# Mutating a minibinder against a DUF3237 domain-containing protein

The target is a DUF3237 domain-containing protein from Rhizobiaceae.

Target sequence: MADAINSEFAFEIRAKVSKPLDFGAGRNGSRMVFRIIDGSVSGPKFEGRILPGGADYALVRADGVTVIEAHYVIQNIDGTCVYVKNKGLFIANKDAIDRMDRGDPVADEEVYFRAAPVFDAPDGPHSWLADRLFISTCRFSLDEVTIRVYTVL

Starting binder: NQEEKEARLAELAELAKSYRSKAYKAERELSELDDDDDEERERLEGEIAYYFDEKDRAITAFFKVREQ

Here is the predicted structure of the unmutated complex.
Amino acid sequence: MADAINSEFAFEIRAKVSKPLDFGAGRNGSRMVFRIIDGSVSGPKFEGRILPGGADYALVRADGVTVIEAHYVIQNIDGTCVYVKNKGLFIANKDAIDRMDRGDPVADEEVYFRAAPVFDAPDGPHSWLADRLFISTCRFSLDEVTIRVYTVL
Amino acid sequence: NQEEKEARLAELAELAKSYRSKAYKAERELSELDDDDDEERERLEGEIAYYFDEKDRAITAFFKVREQ
């Protein structure tokens, strides 16, 4: 069946993020920017770190859907830098968001937090990142976002 | 010297892999717990955090050595 979608776990990104810069309501929704402080990358396909300087330039739409758009750099232990552009959606009701903000438990089915990262890697052992599509599952707890990246086969 | 640097880098990479493996093992154990085993859940959550912290420290040290 050629119509089935299969995936394979590639690596997990764990990012420490700042408190958001909340711009307030605007014509396109509410801009919220989370600076990416540092973090790690772990997995069978990549081991390394997040370099500082990136951010998620999130937008909360008027209907309550948060559009994720993060730009940052990960660096492999072999020294190679890879640019990450991660676009996604975060959807949860206000009560679940309030509990997340307080550090209270939130069930997985209460939150839709998914993204499709794109990678720009130089020629070399990591160039395969430019030859595949990826999807990710994401979780947030306190000041850490956990992103599990899967290769679409 | 360069030989000592390469040996240290290999040691730190292996340490990071070891802690990563322990963290993933603890995560599997956590996923298998009954919903009402709160003490064991808390213990495993603490182990997972500890192992990922130690993995991160090993990777940080790795990059410090690499930059020398």

Every structure and outcome here is a computational prediction, not a measurement.

## K55L

Q: What does leucine do in place of Lys55, on the binder's second helix?

A: The candidate ranks lower than the start, which remains the running best. Neither can be placed reliably on the target, so contacts offer no explanation.

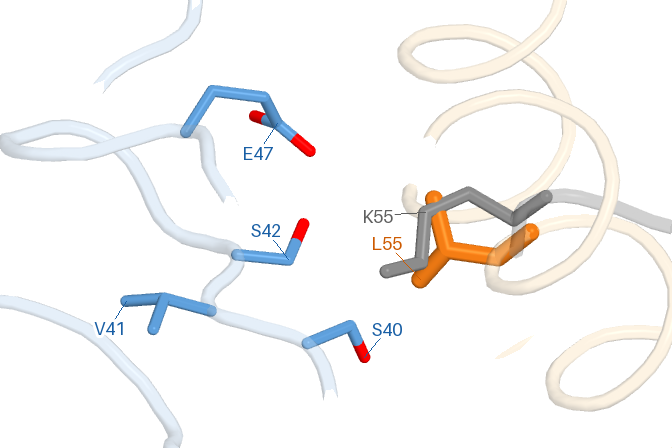
K55L near target Ser40, Val41, Ser42 and Glu47, with the old side chain gray, the new one orange and target residues blue. Only one of the repeated predictions is pictured each time, with dashes for its possible hydrogen bonds; the text follows the consensus of the predictions, so the two can differ.

## I59H

Q: How does histidine fare one turn along, at binder position 59?

A: Predicted affinity decreases, and Ile59 stays. The binding mode is uncertain with either residue, leaving the cause unknown.

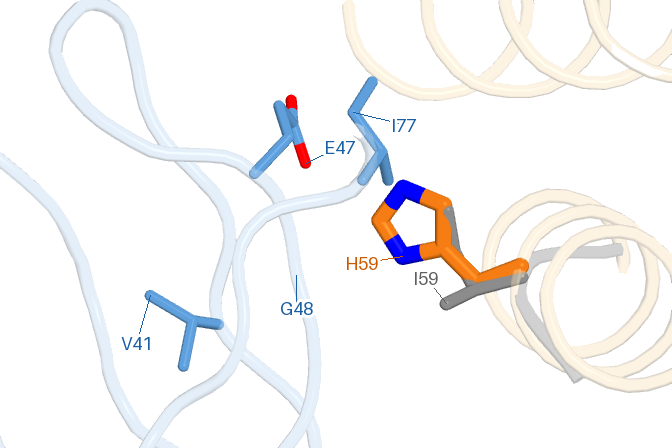
I59H near target Val41, Glu47, Gly48 and Ile77.

## R66A

Q: What if the binder's Arg66, near the end of that helix, shrinks to alanine?

A: The ranking is essentially unchanged, and arginine stays. Without a dependable model of either complex, this says little about the position.

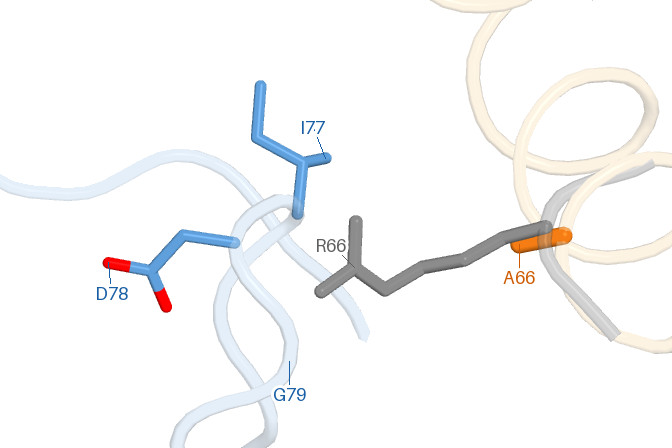
R66A near target Ile77, Asp78 and Gly79.

## F62I

Q: What happens when the second helix's Phe62 becomes isoleucine?

A: Predicted affinity rises, making this the running best. The binder now takes a well-defined position, with Ile62 against Ile77 in a target loop. These two branched, nonpolar side chains plausibly fit well together, though the earlier model is too uncertain to show what phenylalanine does.

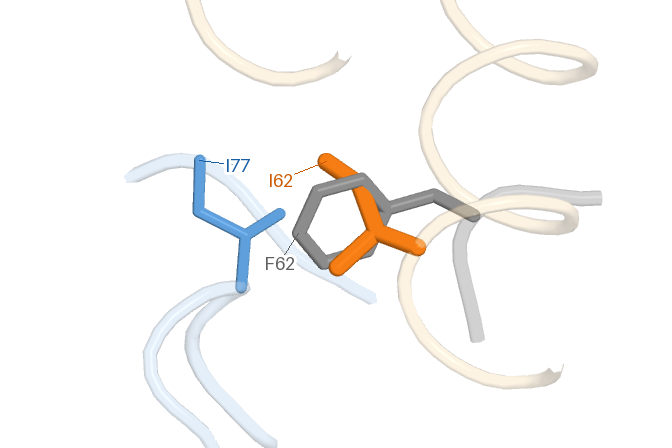
F62I beside target Ile77.

## K55H

Q: How does histidine compare with the binder's Lys55?

A: It ranks higher and is carried forward. Lysine hydrogen-bonds to target Ser42 and forms a salt bridge with Glu47. Histidine rests against Ser42 and hydrogen-bonds to Glu47.

Elsewhere, binder Glu27 gains a salt bridge with target Arg148, and binder Asp56 a hydrogen bond to target Ser40, while binder Tyr24, Ile59 and Arg66 lose contacts. The shorter polar side chain may let the helices settle more favorably.

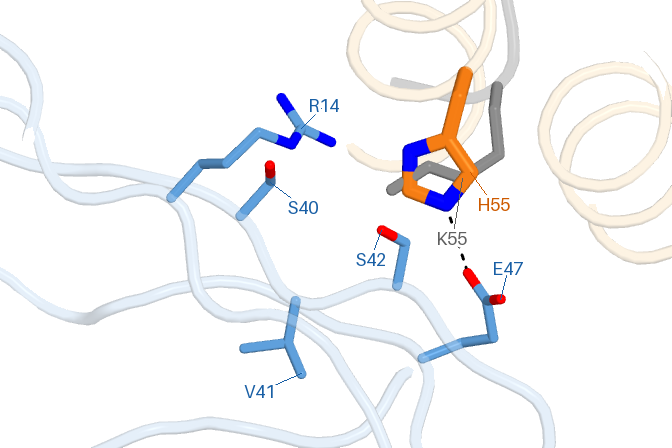
K55H near target Arg14, Ser40, Val41, Ser42 and Glu47.

## H55F

Q: And with phenylalanine at that same binder position?

A: Predicted affinity falls, so His55 stays. Phenylalanine touches target Val41, Ser42 and Glu47 but cannot hydrogen-bond to the glutamate. New hydrogen bonds from binder Tyr24 and Arg66 apparently do not compensate, suggesting that this site favors a polar ring.

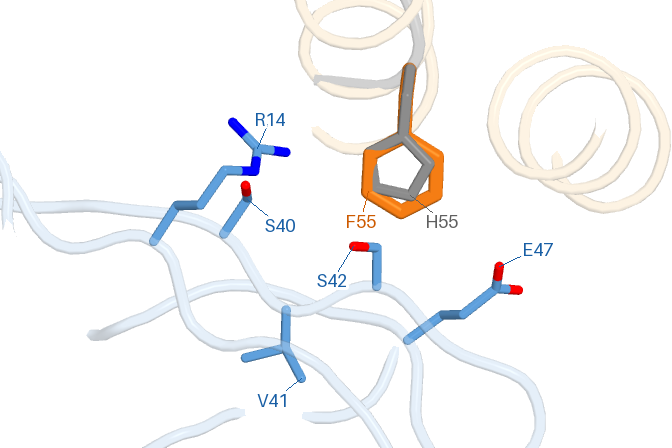
H55F near target Arg14, Ser40, Val41, Ser42 and Glu47.

## F63E

Q: What does glutamate do in place of Phe63 on the binder's second helix?

A: The candidate ranks far lower and is dropped. Phenylalanine lies across target Arg49, Gln75, Asn76 and Ile77, whereas with glutamate the binder's placement becomes uncertain. The ring may be an anchor.

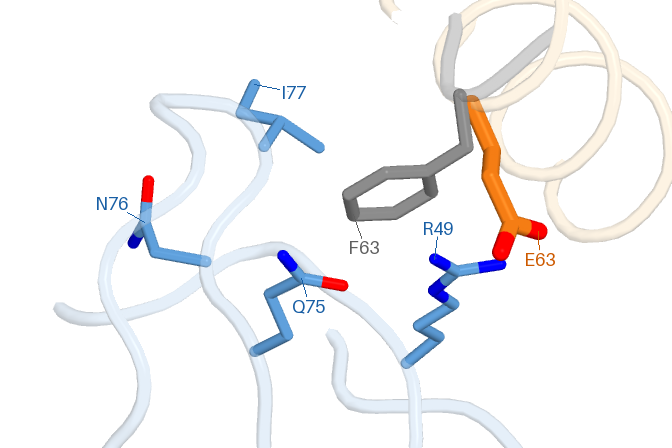
F63E, with the variant laid onto the earlier design's pose, near target Arg49, Gln75, Asn76 and Ile77.

## R20S

Q: On the binder's first helix, what follows from changing Arg20 to serine?

A: Predicted affinity increases, and Ser20 joins the running best. Arginine contacts target Ser42, hydrogen-bonds to the Gly43 backbone and forms a salt bridge with Glu47. Serine makes just a hydrogen bond to Glu47.

However, binder Tyr24 now lies against target Glu12 and Ser42, hydrogen-bonding to the latter. Removing bulk seems to let this neighbor settle in.

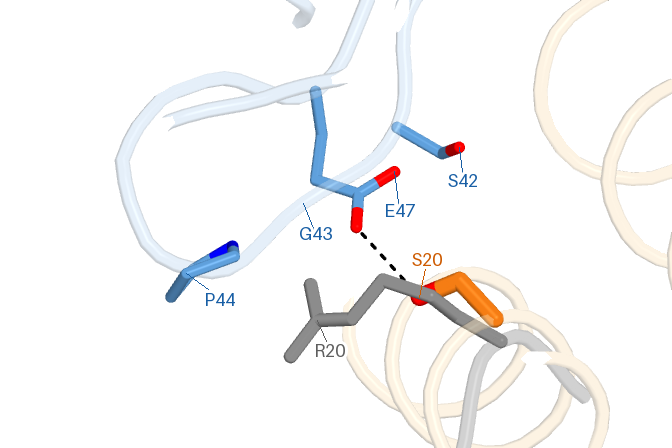
R20S near target Ser42, Gly43, Pro44 and Glu47.

## F63L

Q: How does leucine fare at binder position 63?

A: It is predicted to destabilize the complex greatly, and Phe63 stays. Leucine still reaches target Arg49, Gln75 and Ile77 but misses Asn76. Being nonpolar appears insufficient here, perhaps because a flat ring covers these side chains better.

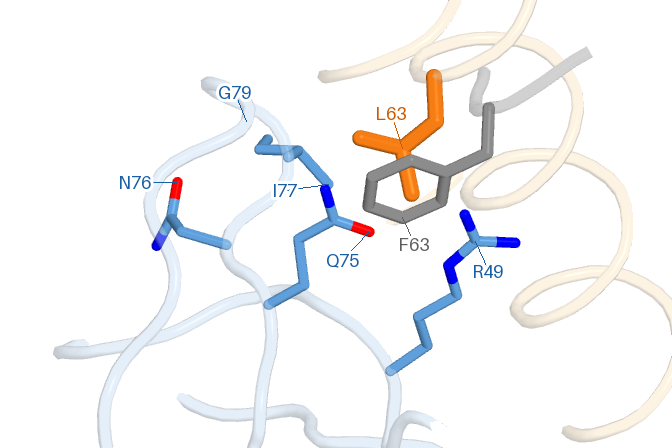
F63L near target Arg49, Gln75, Asn76, Ile77 and Gly79.

## A16V

Q: What if Ala16, on the binder's first helix, grows to valine?

A: This candidate ranks higher and becomes the running best. Alanine has no consistent contact, while valine reaches target Glu47, probably covering the nonpolar part of its side chain. Binder Ser20 also gains a hydrogen bond to the target's Gly43 backbone.

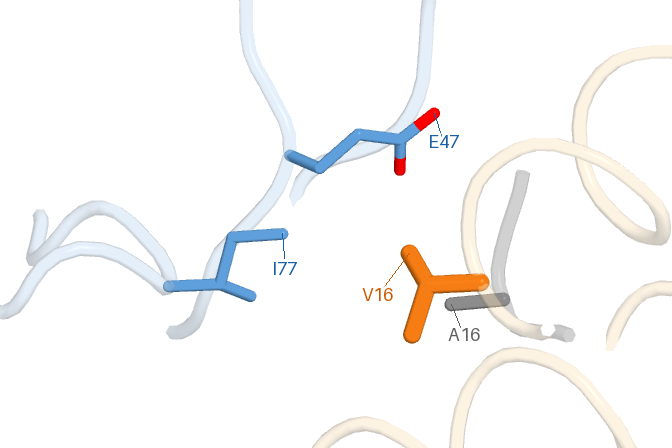
A16V near target Glu47 and Ile77.

## R66M

Q: How does methionine compare with the binder's Arg66?

A: Predicted affinity falls sharply, so arginine stays. It hydrogen-bonds to the backbone of target Ile77 and lies against Asp78, whereas methionine only grazes that loop. A hydrogen-bond donor seems valuable here. The earlier, neutral R66A result comes from a binder with no settled position, which may explain the difference.

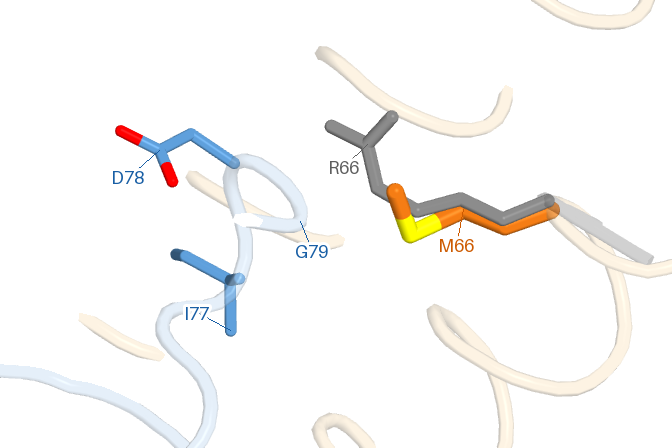
R66M near target Ile77, Asp78 and Gly79.

## F63E, on the current binder

Q: What does glutamate at binder position 63 do now that Ser20 and Val16 are present?

A: It ranks far below the running best and is discarded. Glutamate forms a salt bridge with target Arg49 but gives up phenylalanine's contacts with Gln75 and Ile77. The charge pair seems a poor trade for that coverage.

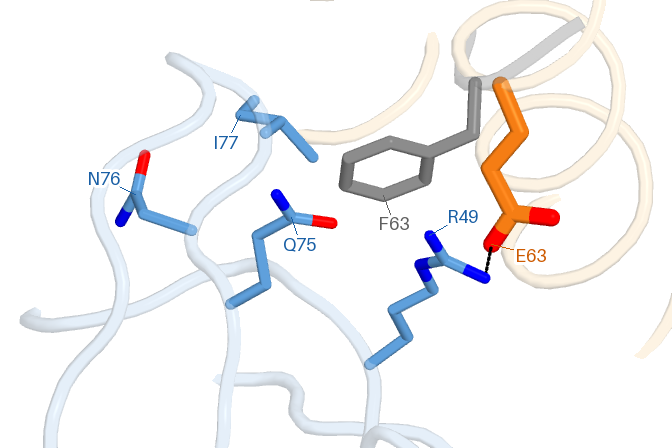
F63E near target Arg49, Gln75, Asn76 and Ile77.

## F63Q

Q: What about uncharged glutamine at that binder position?

A: Predicted affinity decreases steeply, and Phe63 is retained. Glutamine hydrogen-bonds to target Arg49 but also loses Gln75 and Ile77. Together with glutamate and leucine, it points to the missing aromatic ring as the likely problem.

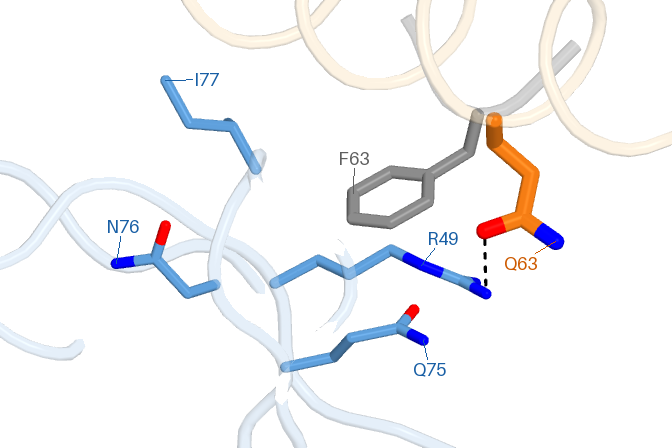
F63Q near target Arg49, Gln75, Asn76 and Ile77.

## S20R

Q: What happens if binder position 20 returns to arginine, with Val16 in place?

A: The candidate ranks much lower, so Ser20 stays. Arginine keeps the hydrogen bond to the target's Gly43 backbone and forms a salt bridge with Glu47. But binder Tyr24 loses its packing against target Glu12 and Ser42, along with its hydrogen bond to that serine's side chain. This mirrors R20S and supports the idea that a small residue lets the tyrosine fit.

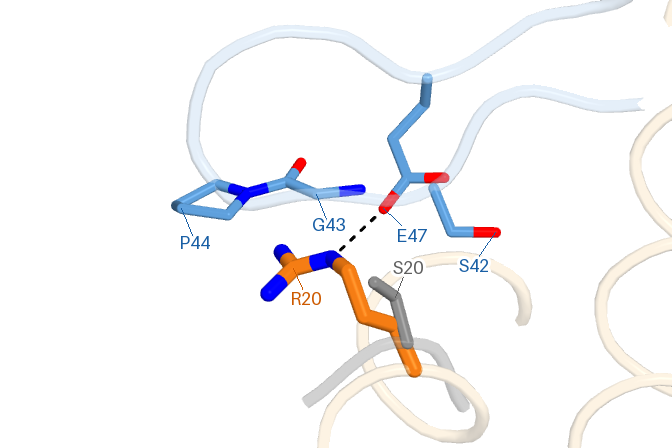
S20R near target Ser42, Gly43, Pro44 and Glu47.

## F52L

Q: How does leucine do in place of Phe52 on the binder's second helix?

A: The mutation is predicted to destabilize the complex strongly and is not kept. Both residues touch target Arg14, but only phenylalanine offers an aromatic face, which often suits arginine. Binder Tyr24 also loses its contact with target Glu12 and its hydrogen bonds to Ser42, so the ring may help position its neighbor.

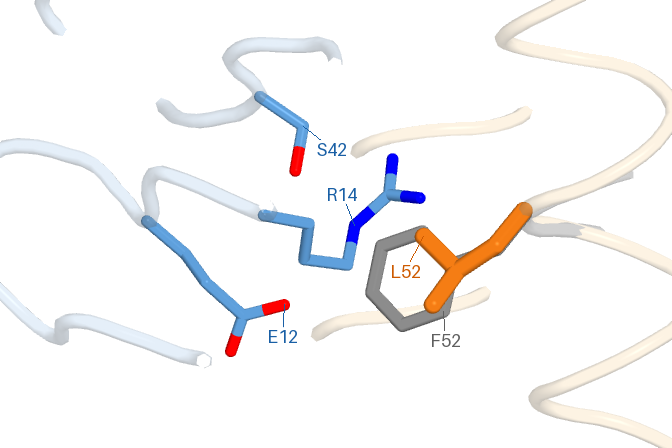
F52L near target Glu12, Arg14 and Ser42.

## I59N

Q: What does asparagine do at binder position 59?

A: Predicted affinity falls a long way, and Ile59 stays. Isoleucine sits against target Gly48, while asparagine hydrogen-bonds to its backbone. Binder Phe63 and Arg66 gain contacts, but binder Tyr24, Phe52 and Asp56 lose theirs with target Glu12, Arg14 and Ser40, respectively. Nonpolar bulk over the glycine may keep the helix seated, which also fits the I59H result.

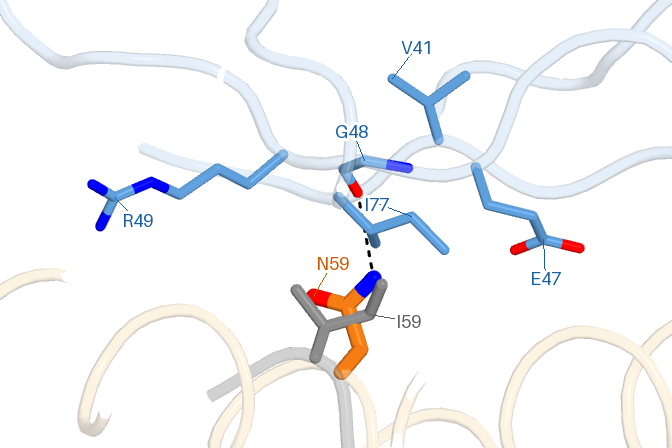
I59N near target Val41, Glu47, Gly48, Arg49 and Ile77.

## The overall best design

Final binder: NQEEKEARLAELAELVKSYSSKAYKAERELSELDDDDDEERERLEGEIAYYFDEHDRAITAIFKVREQ

This design carries A16V, R20S, K55H and F62I. It ranks far higher than the start, and its interface is predicted with confidence.

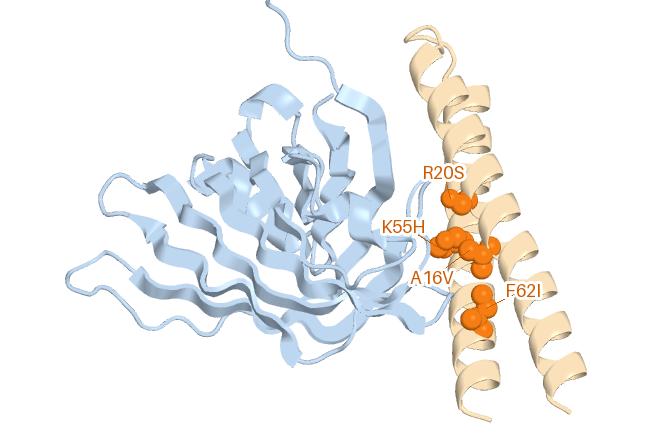
The final complex, with the target pale blue, the binder pale orange and side chains that differ from the start as orange spheres.

## What this target wants from a binder

The predictions favor aromatic rings at binder Phe63, over target Arg49, Gln75 and Ile77, and at binder Phe52, against target Arg14. They favor branched, nonpolar residues at binder positions 16, 59 and 62, meeting target Glu47, Gly48 and Ile77, respectively.

Among polar binder residues, they favor a small Ser20 and a compact His55 hydrogen-bonding to target Glu47, and Arg66 reaching the target's Ile77 backbone. Binder Tyr24, Glu27 and Asp56 engage target Ser42, Arg148 and Arg14, respectively, though none of these binder residues is mutated directly.

In the binder, the models argue against losing either phenylalanine ring, against polar residues at 59, against nonpolar ones at 55 and against methionine at 66. They also disfavor arginine at 20 and glutamate at 63, where a salt bridge comes at the expense of packing.